User: The target is a bacterial beta-hydroxyacyl-ACP dehydratase: MEADRSMRERVLALVPQRRPFRFIEEILELDEEHIVGVYRFRNDEYFYAGHFPGLPVTPGVILIETMAQTGVVAFGLYLSLLRGKGERSIEDPVTLFTLAEQVEFSGVVRPGELVRVAGQKVYFRGNQLKVDCVMTRSNGDEVCSGTLAGKGVPRDRFTGEKGRGRSHAPHAQDGSLQEEGL
The starting design is a 91-residue minibinder: GRVPLSDVLESNPKIQKFLARLARAQRGEGEPPSQEQLEAYLALAERSLARLERWARENEDRMTDAEREIVEGYLEGYRRAIRIIRRVRAS

Structure prediction before any mutation:
């Protein structure tokens, strides 16, 4: 069943990324098999000053991230809600990207452009989601495509409570910050 | 229910791939399409344009600003595809 506007707005609000690393503005379509999201690259995005000085173009890795925030992060949040274990589900999760394959760049995206990301589910199993993603500019030209996968994990896996991920490993070191990262 | 925009736009990838094939053939790269293929893709582009125009009229009051921009962009894209295919057919 297709998600209504209220559900699409709920999913969008749950996406954890924030500016300057948030690249999804609206979810236009959403069901168990697909998602469509949109984003407009702003003139003041942080990466344009360096990529490239005097010639701003959106980096390819940012196009991959943009596809992932719609196709893996937002879509994964929705599919997890449908699986629906109440509040004992993953609370405030973050997504670990696990795979990007067959990524092709076929167009350049410049400041000010609106892009449309369509994601088609390949599989959703456990906490892992794999999605075929395509990005087009507003006129239908494809600019990027790829198959992306990720898994939702609890935020506290990285920090425990506050910046101290703590597996029970005996010898450690002090509680410096070994959240270590992952 | 209401037909999603994605369903209305579903033929665009085929049309774009065909336009890429036309461009390569005009550079002498790859096999040019047959007259039958030109006619088939012209008809597909014309139907796709008409379908999107109808969707836009039926959904005028419900489109977000992003959807309006996408719809207008795809309309221009289909019109361009039709012009290109007609030009190649005539030559």
């Amino acid at each position: 069943m297709e998600a209504d506007r209220s559900m699409r707005e709920r999913v969008l609000a749950l996406v954890p990324q924030r500016r300057p690393f948030r690249f999804i503005e609206e979810i236009l379509e959403l069901d168990e098999e697909h998602i469509v999201g949109v984003y407009r690259f702003r003139n003041d995005e942080y990466f344009y000053a360096g990529h490239f000085p005097g010639l701003p173009v959106t980096p390819g890795v940012i196009l991959i991230e943009t596809m992932a925030q719609t196709g893996v992060v937002a879509f994964g949040l929705y599919l997890s809600l449908l699986r629906g274990k109440g509040e004992r589900s993953i609370e405030d999760p973050v997504t670990l990207f696990t795979l990007a394959e067959q990524v092709e760049f076929s167009g350049v995206v410049r400041p000010g452009e609106l892009v449309r990301v369509a994601g088609q589910k390949v599989y959703f199993r456990g906490n892992q989601l794999k999605v075929d993603c395509v990005m087009t500019r507003s006129n239908g030209d494809e600019v990027c495509s790829g198959t992306l996968a990720g898994k939702g994990v609890p935020r506290d896996r990285f920090t425990g409570e506050k910046g101290r991920g703590r597996s029970h490993a005996p010898h450690a070191q002090d509680g410096s910050l070994q959240e270590e990262g992952l | 229910g209401r037909v999603p925009l994605s369903d209305v736009l579903e033929s665009n990838p085929k049309i774009q791939k065909f336009l890429a094939r036309l461009a390569r053939a005009q550079r002498g790269e790859g096999e040019p399409p047959s007259q039958e293929q030109l006619e088939a893709y012209l008809a597909l582009a014309e139907r796709s344009l008409a379908r999107l125009e109808r969707w836009a009229r039926e959904n005028e009051d419900r489109m977000t600003d992003a959807e309006r921009e996408i719809v207008e962009g795809y309309l221009e894209g289909y019109r361009r595809a039709i012009r290109i295919i007609r030009r190649v057919r005539a030559s």
Where do they meet?

Reply: All structures and binding effects here are model predictions, not experimental findings. The site spans several target strands and a loop running from S138 to D141. In the binder's helix 1, L5 and S6 hydrogen-bond to target E29, S6 also to R116, and N12 to the backbone of G140. Binder T64, in a loop, bonds to target E26. In helix 3, E67 rests on target L28, E69 pairs with R40, I70 lies against L114 and R116, and Y74 bonds to T136 while covering S138 to G140.

User: Each round mutates the running best, initially this design. What is the net effect of S6K on binding?

Reply: A large predicted loss. Lysine keeps the backbone bond to target E29 and leans on E29 and H34, but serine's side-chain bonds to E29 and R116 disappear. A short hydroxyl seems to suit this spot between opposite charges better than a long cation.

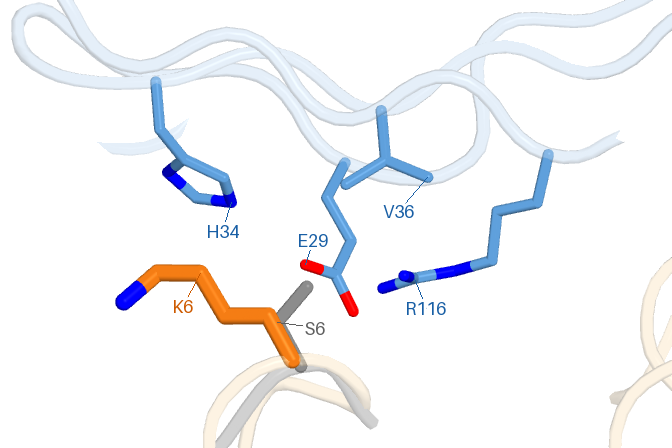
S6K near target E29, H34, V36 and R116, with the old side chain gray, the new one orange and target residues blue. Each close-up shows one of several predicted models, with close polar atoms joined by dashes; the text counts only contacts that most of the models share.

User: Is G77S tolerated without loss of affinity?

Reply: Yes, and predicted affinity even improves, so it joins the running best. Like glycine, serine only grazes target N139. Elsewhere, binder A66 settles against target V38 and Y74 loses its bond to T136. These contacts don't clearly explain the gain, though replacing flexible glycine may steady helix 3.

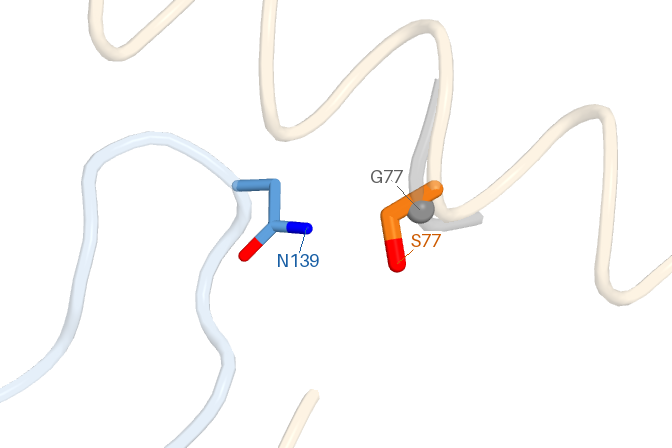
G77S beside target N139.

User: Is E69Y expected to enhance or reduce affinity?

Reply: It is expected to reduce it. Tyrosine still touches target L114 and S138 but cannot replace glutamate's salt bridge to R40, the likely cost. Binder A66 also leaves target V38.

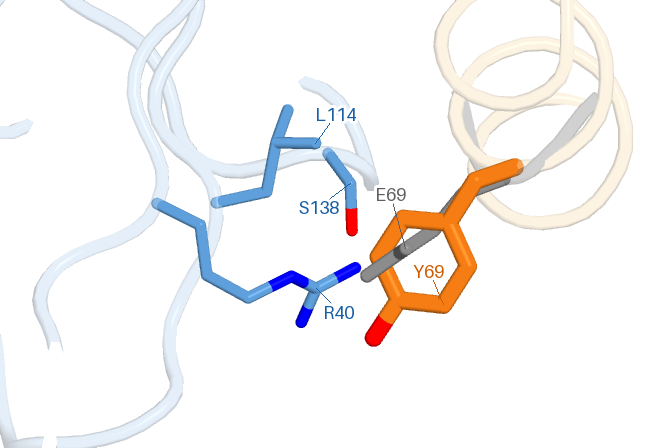
E69Y with target R40, L114 and S138.

User: What does E67K do to binding overall?

Reply: It has essentially no predicted effect, and is not carried forward. Either side chain rests on target L28, although binder A66 loses its V38 contact. Both have a hydrocarbon stem to lay against leucine, which may be why the charge matters little.

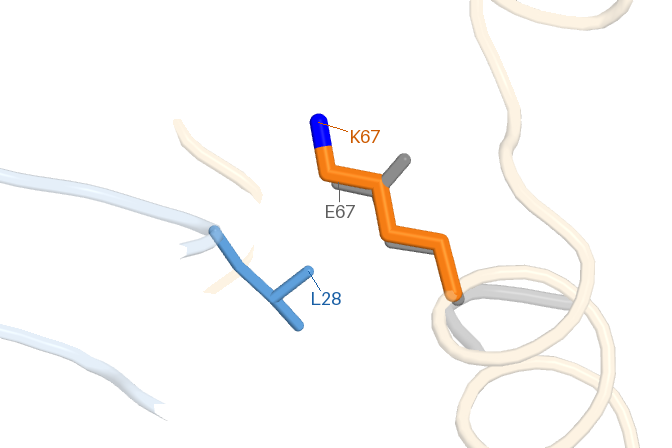
E67K next to target L28.

User: Does affinity survive A66E?

Reply: No, predicted affinity falls sharply. Alanine sits against target V38, whereas the glutamate variant has no reliable modelled placement. A larger, charged group probably fits poorly beside that valine and the acidic E25 and E26.

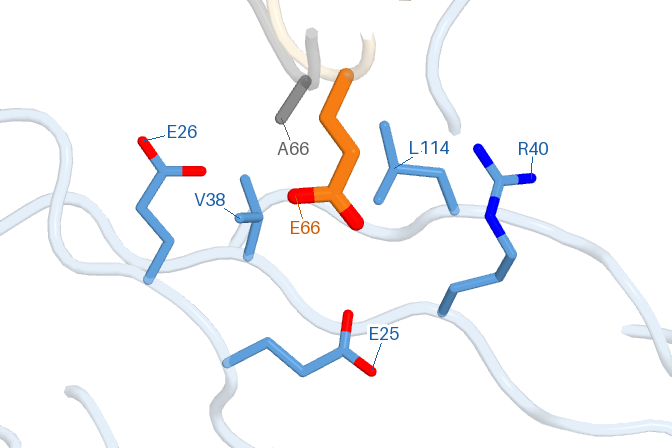
A66E laid onto the earlier design's pose, with target E25, E26, V38, R40 and L114.

User: Should L5K strengthen or weaken binding?

Reply: It is expected to weaken it greatly. Leucine bonds to target E29 through its backbone, which lysine could also do, yet no dependable binding arrangement emerges. The contacts leave this unexplained; perhaps leucine's hydrophobic side chain helps position this end of helix 1.

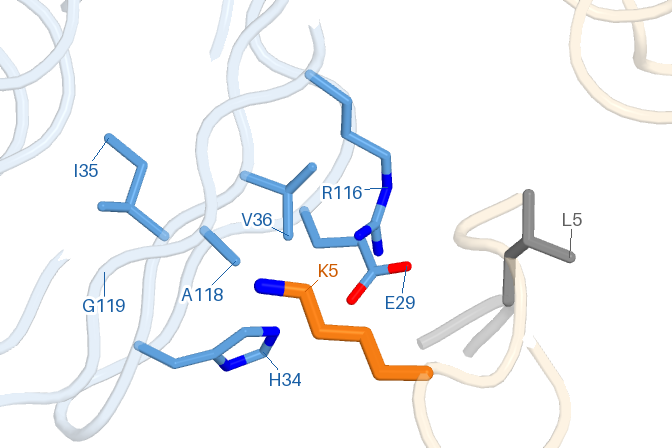
L5K laid onto the earlier design's pose, with target E29, H34, V36 and R116 among the residues shown.

User: And the net effect of L5P?

Reply: A large computed loss. Position 5 no longer holds any consistent contact with the target, and binder A66 comes off V38. Proline lacks a backbone amide hydrogen, which plausibly explains the missing bond to target E29.

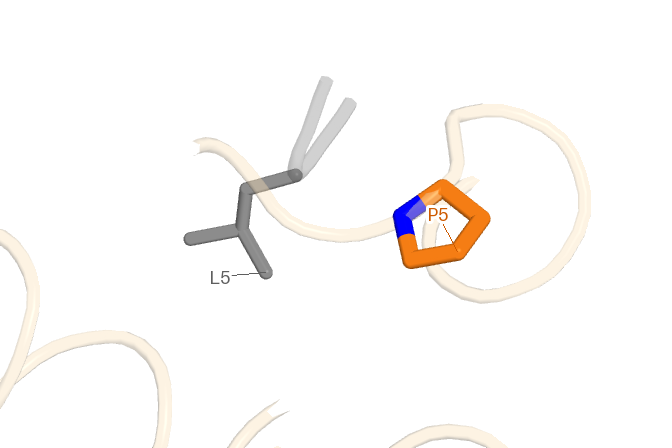
L5P with the old binder laid onto the new pose and no target residue close enough to draw.

User: Are A66R and E69H tolerated together?

Reply: No, much of the predicted affinity is lost, and the binder's position becomes uncertain. The pair replaces both the small residue against target V38 and the acid that pairs with R40. Crowding and a missing salt bridge are both plausible, but this round cannot separate them.

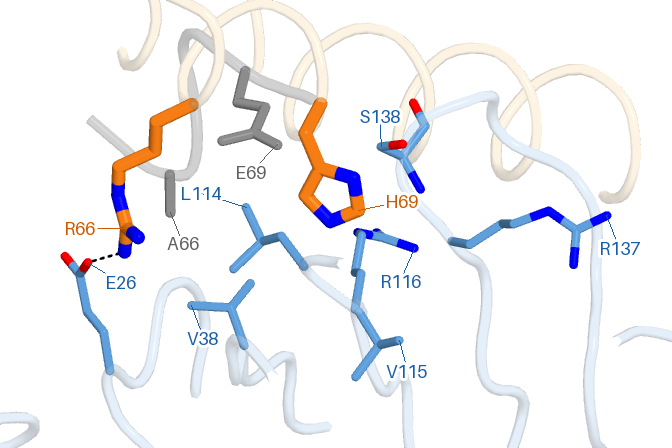
A66R and E69H near target E26, V38, L114, R116 and S138.

User: Is A66W likely to help or hurt affinity?

Reply: It is expected to hurt badly. Tryptophan reaches beyond target V38 to E25, E26, L28 and L114, but binder T64 loses its hold on E26 and I70 comes off L114. The ring apparently displaces its neighbors. With every larger replacement faring poorly, position 66 seems to need a small residue.

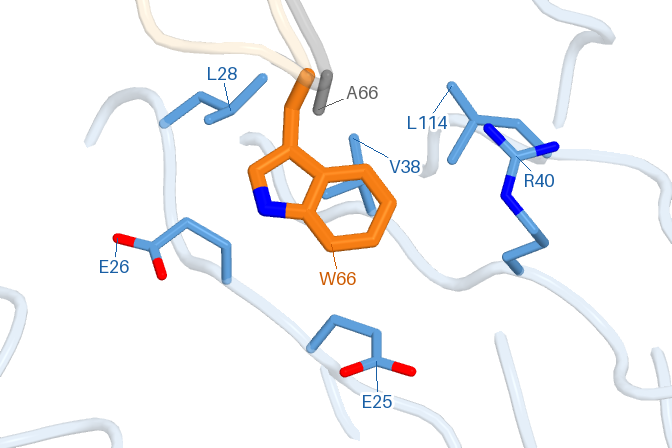
A66W among target E25, E26, L28, V38, R40 and L114.

User: What is the net result of combining L22I and Y74H?

Reply: Predicted binding is about unchanged, so neither is kept. Position 22, in helix 1, makes no lasting target contact with either residue. Histidine 74 preserves tyrosine's packing on target N139 and G140, and trades packing on S138 for a hydrogen bond to its backbone. Another polar ring seems workable here, though the mutation is not seen alone.

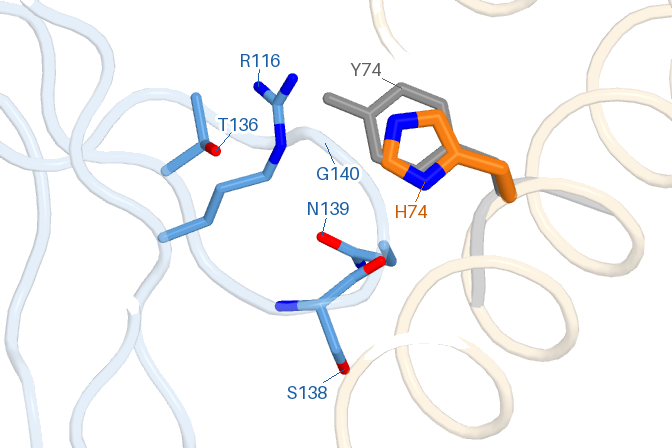
Y74H with target R116, T136, S138, N139 and G140.

User: Can the binder take S6L without losing affinity?

Reply: No, the modelled loss is large. Leucine retains the backbone bond to target E29 and touches H34, but its side chain cannot hydrogen-bond to E29 or R116. Lysine loses the same bonds, pointing to serine's hydroxyl as the important feature.

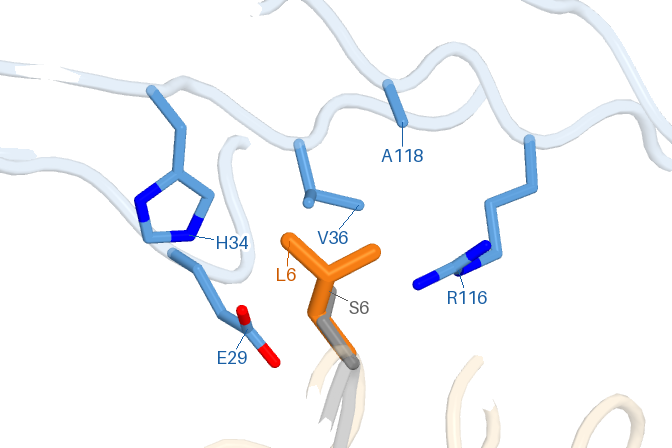
S6L with target E29, H34, V36, R116 and A118.

User: Are N12T and Q16K together expected to raise or lower affinity?

Reply: They are expected to raise it, and both enter the running best. Threonine 12 gives up asparagine's bond to the target G140 backbone. Where glutamine 16 merely brushes target D141, lysine forms a salt bridge with it, lies against G140 and D141, and bonds to the N139 backbone. Binder S77 now bonds to that backbone too. A cation suits this acidic loop chemically, but neither mutation can be credited alone.

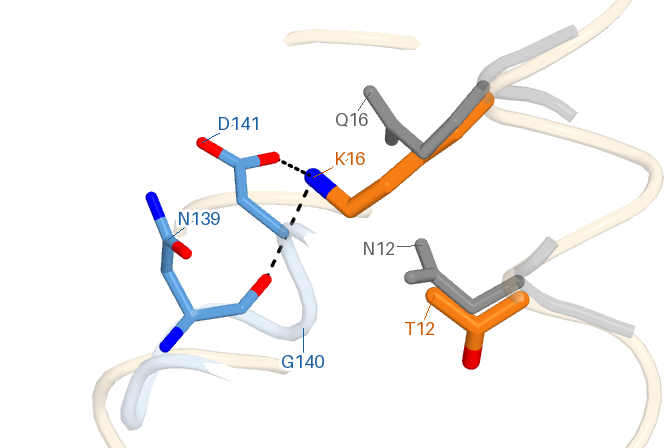
N12T and Q16K beside target N139, G140 and D141.

User: How does binding change with K16E plus E69K?

Reply: It suffers a large predicted loss, with no trustworthy bound arrangement. In the running best, K16 pairs with target D141 and E69 with target R40. The reversals would put like charges at both spots, so repulsion is a reasonable inference, though each one's share is unknown.

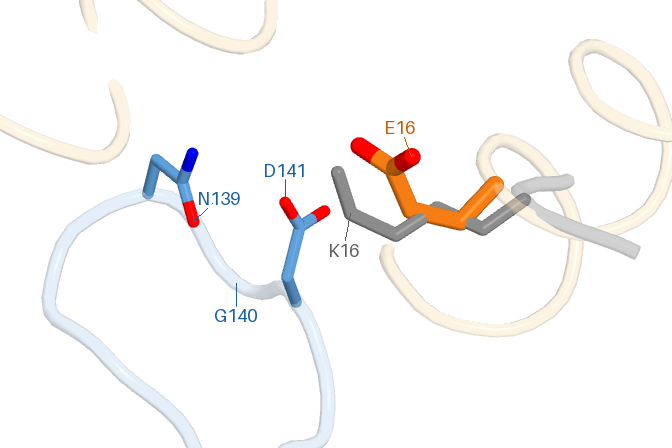
K16E with target N139, G140 and D141.

User: Is L5E tolerated?

Reply: No, computed affinity drops steeply. The backbone bond to target E29 gives way to two acids sitting close together, and a new salt bridge from binder R2 to target E2 does not make up for it. Repulsion may contribute, but lysine and proline also fare badly, suggesting that leucine itself matters.

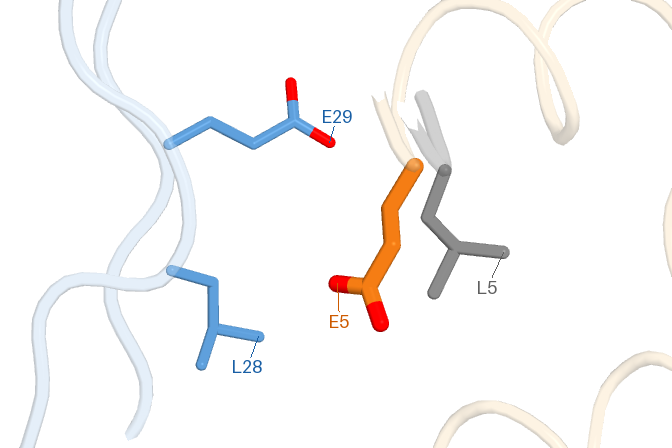
L5E near target L28 and E29.

User: Is K14A expected to enhance or reduce affinity?

Reply: It is expected to do neither, and the running best keeps K14. Neither lysine nor alanine at this helix 1 position stays in touch with the target, so there is little interface to change.

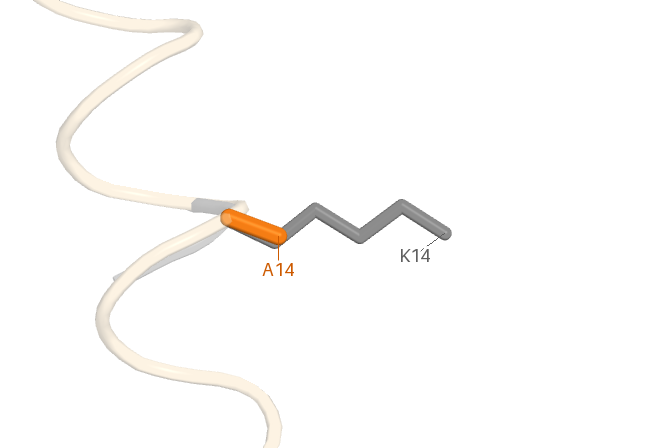
K14A, with no target residue close enough to draw.

User: What is the net effect of E69L with Y74L?

Reply: A predicted loss. Leucine 69 stays on target L114 but forfeits the R40 salt bridge. Leucine 74 reaches only N139, where tyrosine also covers S138 and G140. Either could contribute, and the first echoes E69Y.

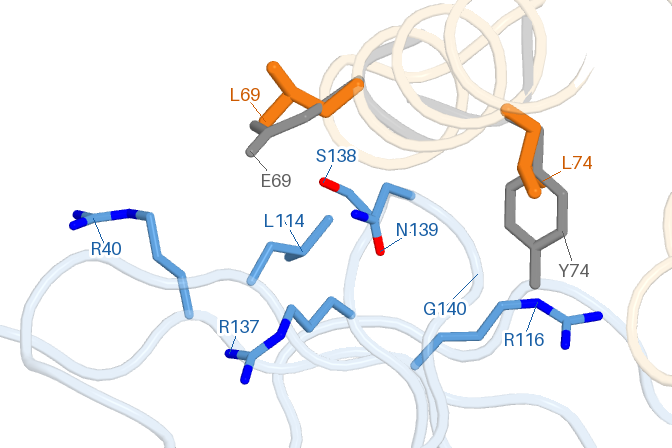
E69L and Y74L with target R40, L114, R116 and the stretch from R137 to G140.

User: Does affinity hold up with S6R and I70H?

Reply: No, it is predicted to fall heavily, and the binder finds no convincing placement. Arginine removes the hydroxyl linking target E29 and R116, while histidine puts a polar ring where isoleucine lies against L114, R116 and S138. Other position 6 replacements are very costly alone, so this says little about I70H itself.

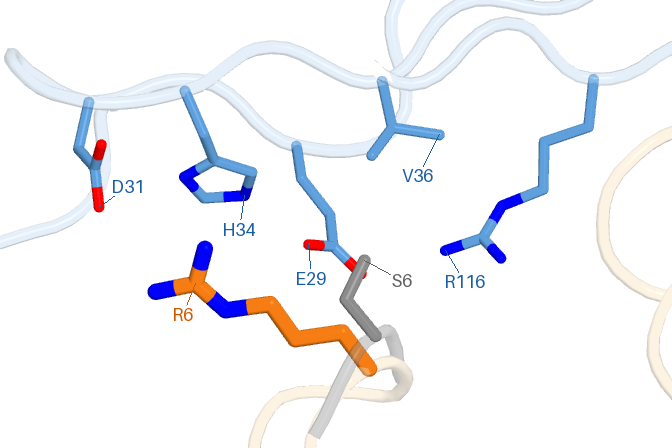
S6R with target E29, D31, H34, V36 and R116.

User: Which design comes out best overall?

Reply: The one carrying N12T, Q16K and G77S. It is predicted to bind far better than the start, with a confidently modelled interface: GRVPLSDVLESTPKIKKFLARLARAQRGEGEPPSQEQLEAYLALAERSLARLERWARENEDRMTDAEREIVEGYLESYRRAIRIIRRVRAS

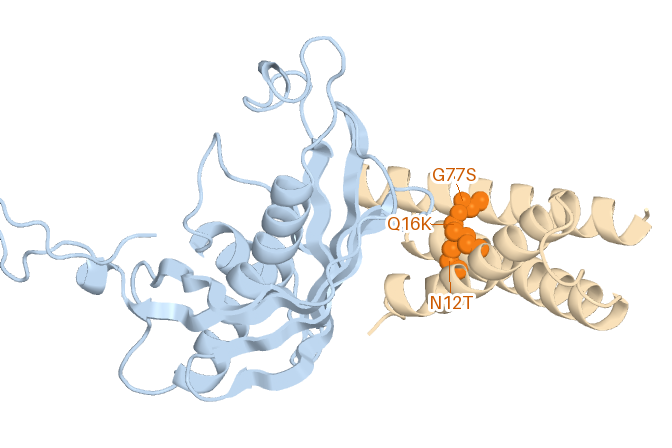
The final complex, with the target pale blue, the binder pale orange and side chains that differ from the start as orange spheres.

User: So what does this target want from a binder?

Reply: In helix 1, the predictions favor leucine at 5, with its backbone bonded to target E29, and serine at 6, linking E29 and R116. They also favor lysine at 16 facing D141, adopted together with threonine at 12. Binder T64 holds target E26, though no round varies it.

In helix 3, they favor a small alanine at 66 against target V38 and L114, and glutamate at 69 for R40. Isoleucine at 70 supplies hydrophobic packing on L114 and R116, but is never varied alone. A polar ring at 74 appears to suit the S138 to G140 loop, and serine at 77 bonds to the N139 backbone. Position 67 accepts either charge, and 14 and 22 show no steady role at the interface.

The predictions argue against proline or a charged residue at 5, longer side chains at 6, bulk at 66, losing the acid at 69, and reversing the charges at 16 and 69 together. Extra contacts are a poor trade when they displace existing ones.